The target was a hydroxymyristoyl-ACP dehydratase from a Gammaproteobacteria bacterium.

Target sequence: MVNDSVNLRVAVSHPCFPGHFPGNPIVPGVVILDMVTENILARYPGCRISGFPKVKFLSPLSPDIEFLLTWEERPDGDIDFYCDTENLRLVQGRIRLDKTR

Starting binder sequence: SEDEVVEAVAEELGELIRLAREAEDDEEHERLAEIARERARIFEFEGPSPDLLRRILEVGDRAYAEVERVIAEREEERRRRQ

This is the structural model for those sequences.
């Protein structure tokens, strides 16, 4: 069951590209993960991420390529998420949430 | 320790890249480079902390760039042999 989705993009001007990597810019995996977690946490006020039971980075993401983040809540409370371009699965994984207070 | 896990991942990726670079046969190079590329980007984790995961991803991103450079250098070398 898909709970929500959002289209995302990392502009070629993004500060993550200097140093990542000369002559071959790719979006670092940590930048993708930060975008995923930021957008998902916006739907779960009062929660924090306590872990990532599963994360797979399947294809590289180039600057300016739009991708779709989708996610769904599992019966156990973990969040399954997926990032896709038009043609490729970029990332899939699972996020564990804890209440902050 | 988390430092030891990160170092082990970096060492494993470095070894795969070295094997791909040193392969004498072009077909073996292509096979090893694909393995290295996959290992640099495809991770399955059971419960890593967010900090550990970020560190491992950084190692993978750097390894991926190195694999691409090794592939490009090999392609240029092959062109020169014609």

Every structure and every effect on binding described here was predicted by computation, and none was measured.

We begin with P48A, in the binder's strand, where the proline only grazed the target's G51 and F52. This design was predicted to bind far better and became the working design. A48 and the neighboring G47 both formed backbone hydrogen bonds with target F52, while binder P50 reached target I49 and binder L57 reached target G29. Proline has no backbone NH to donate, so replacing it probably let the two chains pair further along the target's strand.

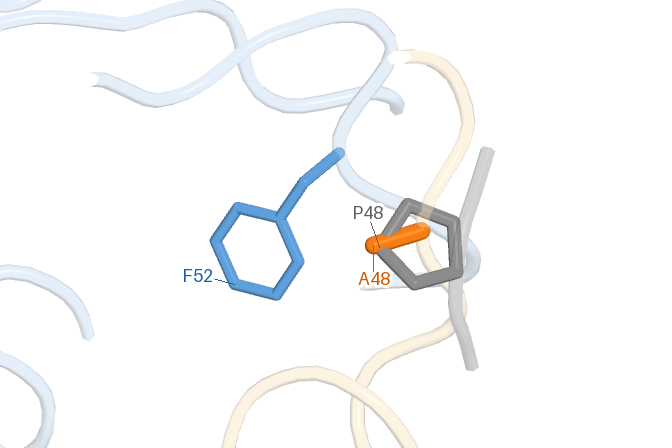
P48A beside target F52, with the old side chain in gray, the new one in orange and the target in blue. Here and below, any dashes link polar atoms that lie close in one sampled model; the text counts only contacts that most of the models share.

D61L changed an aspartate in the binder's third helix that rested on target P28 and hydrogen-bonded to the backbone of G29. The predicted effect was strongly negative, and the mutation was dropped. The binder could no longer be placed reliably on the target. Leucine is close to aspartate in size but cannot accept a hydrogen bond, so it may have left the target's backbone without a polar partner.

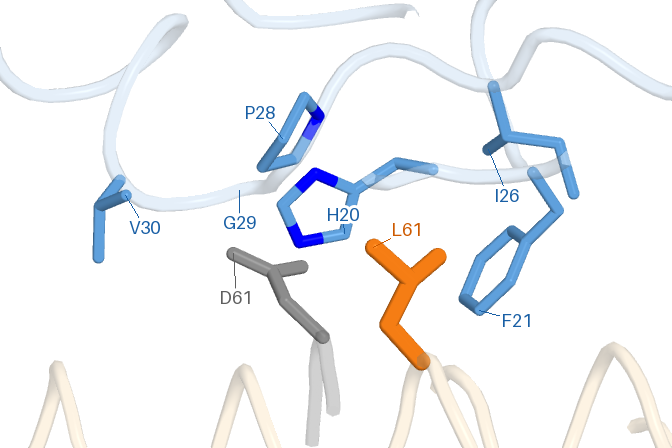
D61L with target H20, F21, I26, P28, G29 and V30.

E44K/L57M altered two places at once. In the binder's strand, E44 formed a salt bridge with target K56, and in the third helix, L57 nestled against target G29, V30, L33 and F57. The pair came out far behind in the prediction and was discarded. No trustworthy complex emerged. A lysine facing K56 could turn attraction into repulsion, and methionine might fit less snugly than leucine, but their effects could not be separated.

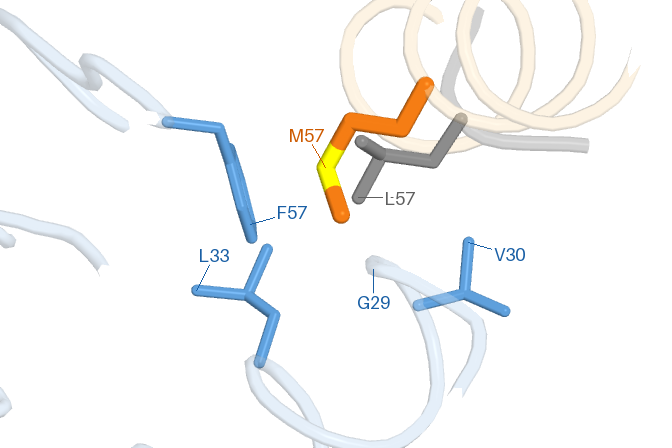
The L57M mutation with target G29, V30, L33 and F57.

Next came R41V/Y64W. R41, in the binder's second helix, lay against target I26 and hydrogen-bonded to the backbone of V27, while Y64, in the third, touched target F21 and I26. Together the mutations were predicted to strengthen binding, and both entered the working design. V41 sat on target P60. W64 leaned on N24 and I26 and hydrogen-bonded to the N24 backbone, and binder E68 also met N24. Tryptophan's broad ring and NH donor may suit this target loop, as valine may suit a proline surface, though neither mutation could be credited alone.

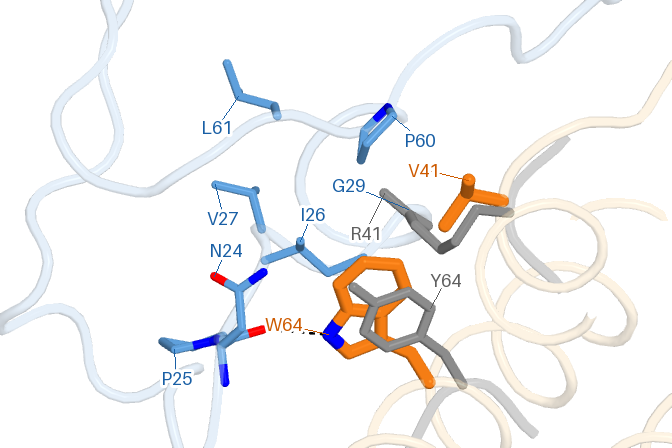
R41V/Y64W with target N24, P25, I26, V27, G29, P60 and L61.

E46M replaced a glutamate in the binder's strand that had only marginal contact with target F52 and P53. It was predicted to be highly deleterious and was not kept. The modelled arrangement became too uncertain to interpret, and the glutamate's sparse contacts did not explain why. Perhaps an acidic side chain here favored the binder's own shape or complemented the target's nearby lysines.

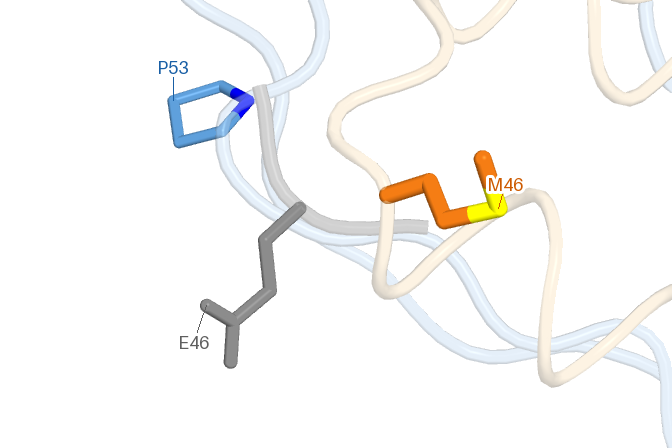
E46M, superimposed on the working design's pose, with target P53.

With E68A we return to the third helix, where the glutamate rested against target N24. The mutation was predicted to be neutral, so E68 stayed. The alanine touched target F21 instead, suggesting that one modest contact with this loop could stand in for another.

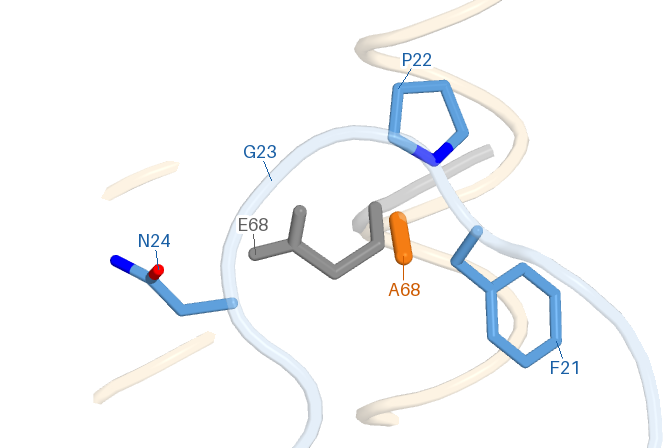
E68A with target F21, P22, G23 and N24.

I42F lay in the loop leading into the binder's strand, where isoleucine brushed target F57 and L58. Predicted binding was essentially unchanged, and the isoleucine was retained. The phenylalanine did settle against L58, but extra hydrophobic bulk apparently offered little at this spot.

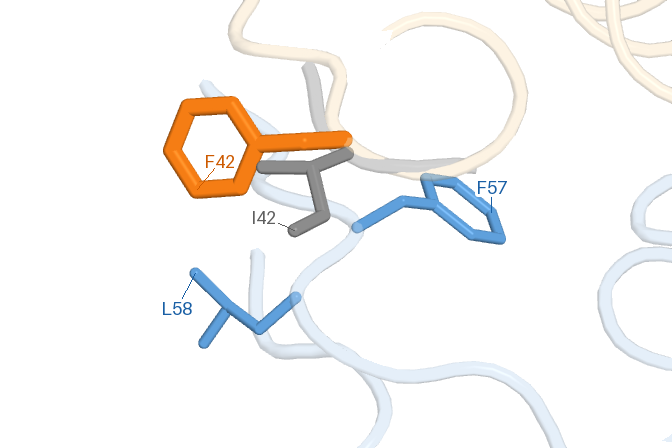
I42F with target F57 and L58.

F45A removed an aromatic ring from the binder's strand, at a residue whose backbone hydrogen-bonded to that of target V55. This design came out ahead in the prediction and became the working design. Alanine kept the same bond, so the contacts did not account for the gain. The ring was evidently dispensable, and losing it may have helped the strand sit comfortably.

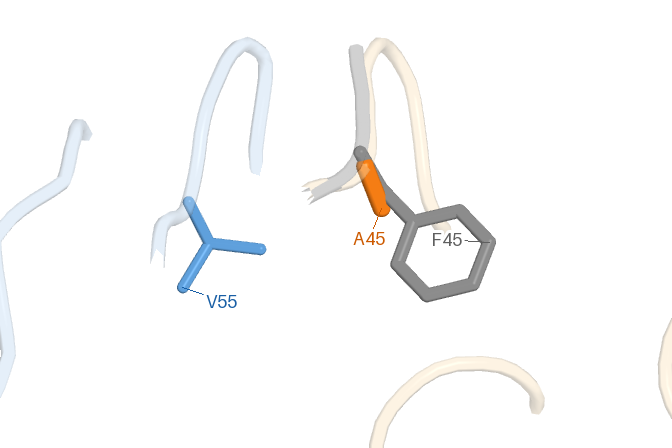
F45A with target V55.

Two residues earlier came F43V. This phenylalanine both paired with the backbone of target F57 and pressed against that residue. The prediction showed no real difference, and F43 remained. Valine preserved both interactions, and binder V41 picked up target S59. A smaller hydrophobic residue that favors strands seemed able to do the same job.

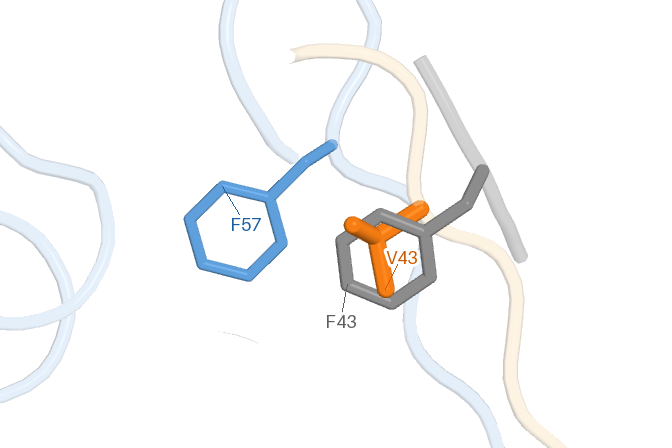
F43V with target F57.

R69W, in the binder's third helix, replaced an arginine that scarcely reached target P22. It was predicted to bind about as well as the working design and was set aside. The tryptophan lay against P22, as aromatic rings often do with proline, but the contact was probably too peripheral to matter.

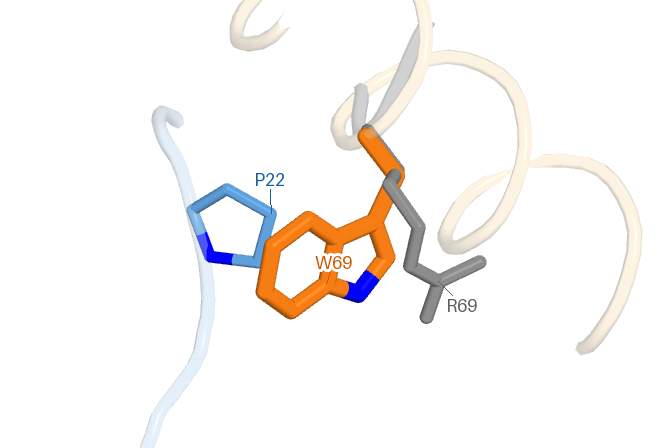
R69W with target P22.

L57E put an acid in place of the binder leucine seated among target G29, V30, L33 and F57. The mutation was predicted to weaken binding greatly, so leucine stayed. The glutamate touched P28 and V30 and hydrogen-bonded to the backbone of G29 and V30, but gave up L33 and F57. Elsewhere, binder D61 found target H20, binder V41 moved from target P60 to F21, and binder P50 lost target I49 and S50. The interface seemed to have shifted, with new hydrogen bonds a poor exchange for hydrophobic packing.

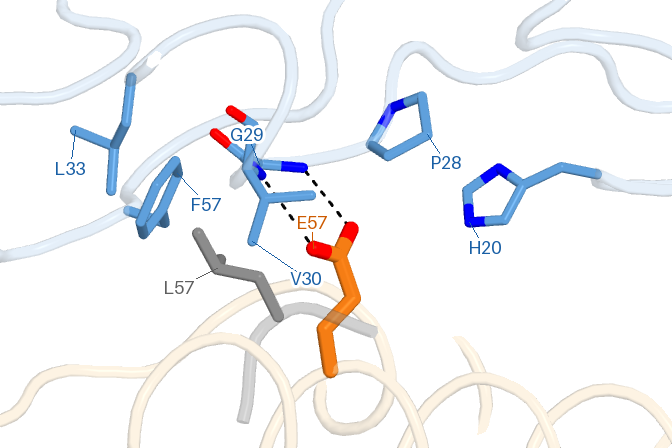
L57E with target H20, P28, G29, V30, L33 and F57.

L57K placed the opposite charge at that position, where leucine covered the same nonpolar patch. Its predicted effect was also strongly negative, and it too was dropped. This time no dependable binding geometry was found. Since both charges fared badly, the likely problem was burying a charge of either sign against a hydrophobic surface.

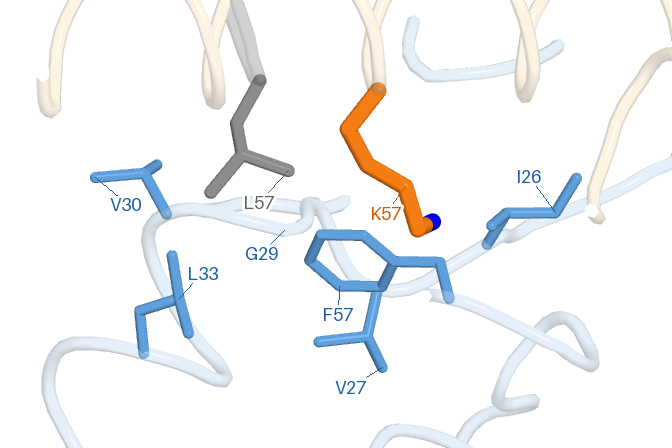
L57K with target I26, V27, G29, V30, L33 and F57.

E46D shortened the glutamate in the binder's strand that skimmed target F52 and P53. The predicted effect was negligible, and E46 was left in place. Aspartate made similarly faint contact with those residues and with target K54. Set beside the methionine result, this suggested that charge or polarity mattered more here than length.

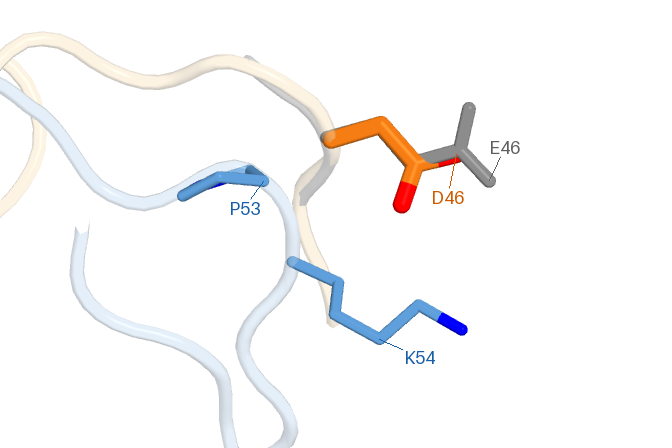
E46D with target P53 and K54.

L53A trimmed a leucine in the binder's third helix that lay against target L33, F52 and V55. The design was predicted to bind much worse and was not carried forward. Alanine reached only F52, and although binder F43 now touched target V55, that did not compensate. The shorter side chain probably left a gap in the hydrophobic center of the interface.

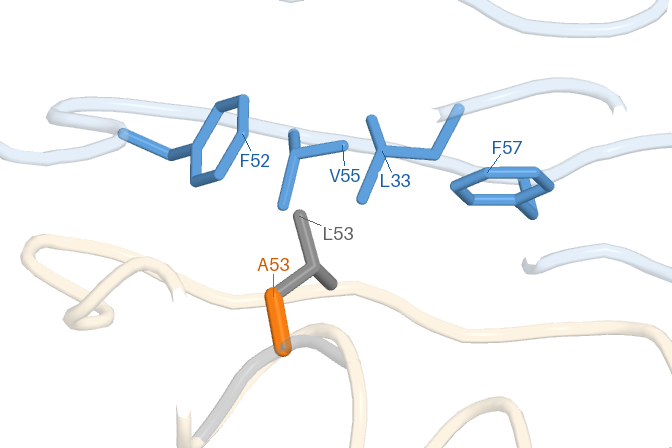
L53A with target L33, F52, V55 and F57.

Further along that helix was A65P, at an alanine that just grazed target P22. It was predicted to be beneficial and joined the working design. The proline fitted against both F21 and P22 of the target, and binder V41 gained a contact with target S59. Proline usually strains a helix, but here the fit of its ring against the target's loop may have outweighed that cost.

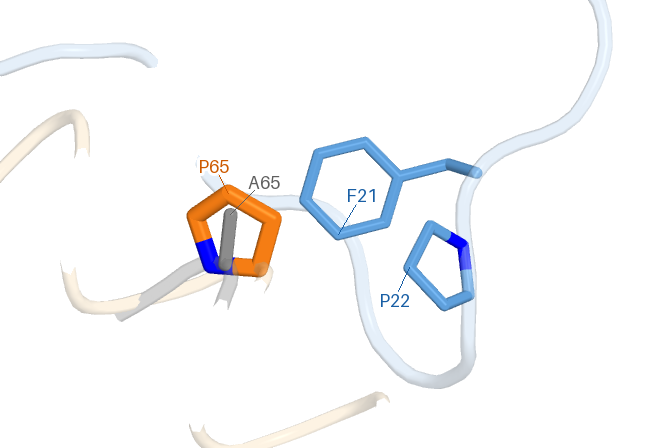
A65P with target F21 and P22.

P50E changed the proline near the start of the binder's third helix, which lay across target I49, S50, G51 and F52. The design came out roughly level in the prediction, so proline was kept. Of those residues the glutamate touched only F52, and binder E68 lost its contact with target P22. The proline's wider footprint apparently was not essential, perhaps because glutamate also suits the first turn of a helix.

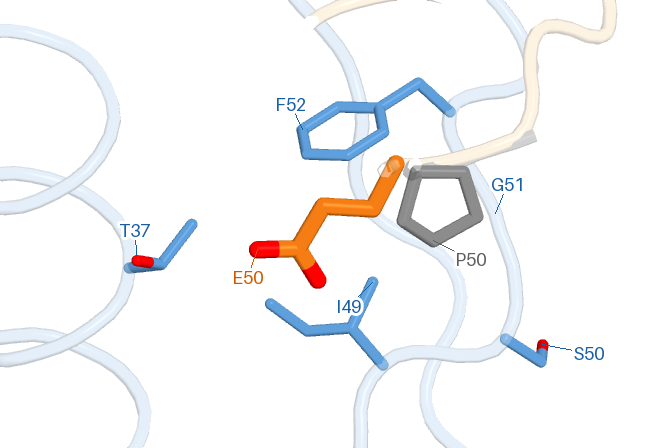
P50E with target T37, I49, S50, G51 and F52.

In I42M/E68I, the binder's loop isoleucine was by now resting on target L58, while its E68 lay along target P22, G23 and N24 and hydrogen-bonded to the N24 backbone. The combination was predicted to weaken binding and was not adopted. M42 still touched L58, but I68 hardly reached N24, and binder W64 and P65 both lost target F21. A β-branched residue at 68 may have disturbed how the helix met the loop. Alanine had been tolerated there earlier, so the lost hydrogen bond was not an obvious explanation, and a role for M42 could not be excluded.

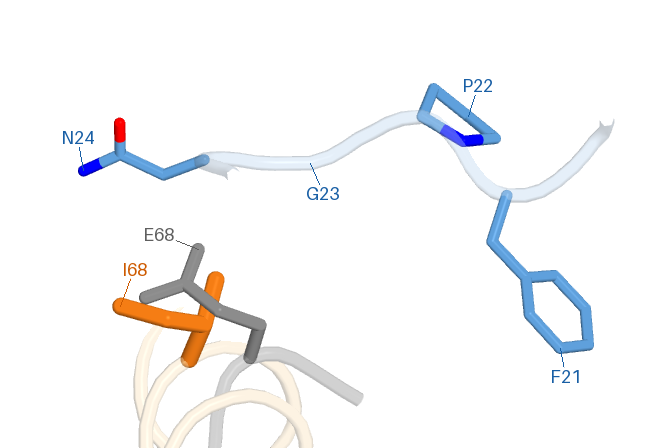
The E68I mutation with target F21, P22, G23 and N24.

The best design overall therefore carried R41V/F45A/P48A/Y64W/A65P. It was predicted to bind far better than the starting binder, with a confidently modelled interface.

Final binder sequence: SEDEVVEAVAEELGELIRLAREAEDDEEHERLAEIARERAVIFEAEGASPDLLRRILEVGDRAWPEVERVIAEREEERRRRQ

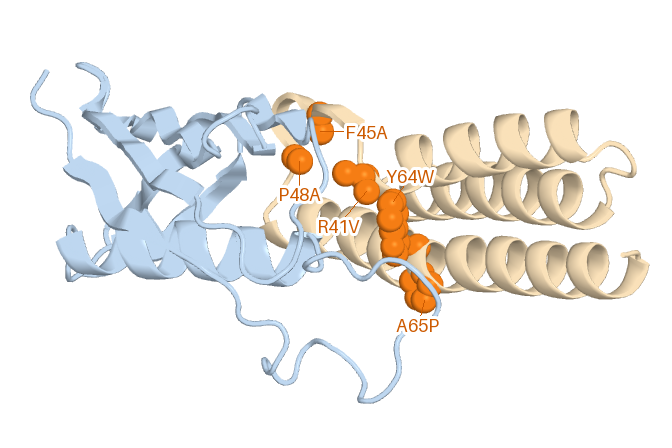
The final complex, with the target in pale blue, the binder in pale orange and the side chains that differ from the start as orange spheres.

So what did this target want from a binder? The predictions favored a strand paired with the target's F52 to F57 stretch, through the backbones of binder residues 43, 45, 47 and 48. Alanine was preferred to proline at 48 and to phenylalanine at 45, while either phenylalanine or valine served at 43. An acidic residue suited 46. E44 kept its salt bridge with target K56, as did binder R54 with target D34, though neither was tested alone.

Beside that strand, the predictions favored leucines at binder positions 53 and 57, covering the hydrophobic patch formed by target V30, L33, F52, V55 and F57, and an aspartate at 61 to accept hydrogen bonds from the backbone of target G29 and V30. Against the target loop from F21 to I26, they favored proline at 65 and tryptophan at 64, the latter tested only together with valine at 41.

The changes to avoid, by the same predictions, were a charge at 57, alanine at 53, leucine at 61 and methionine at 46, along with the pairs E44K/L57M and I42M/E68I. Larger aromatic residues at 42 and 69 added contact without any predicted gain in binding.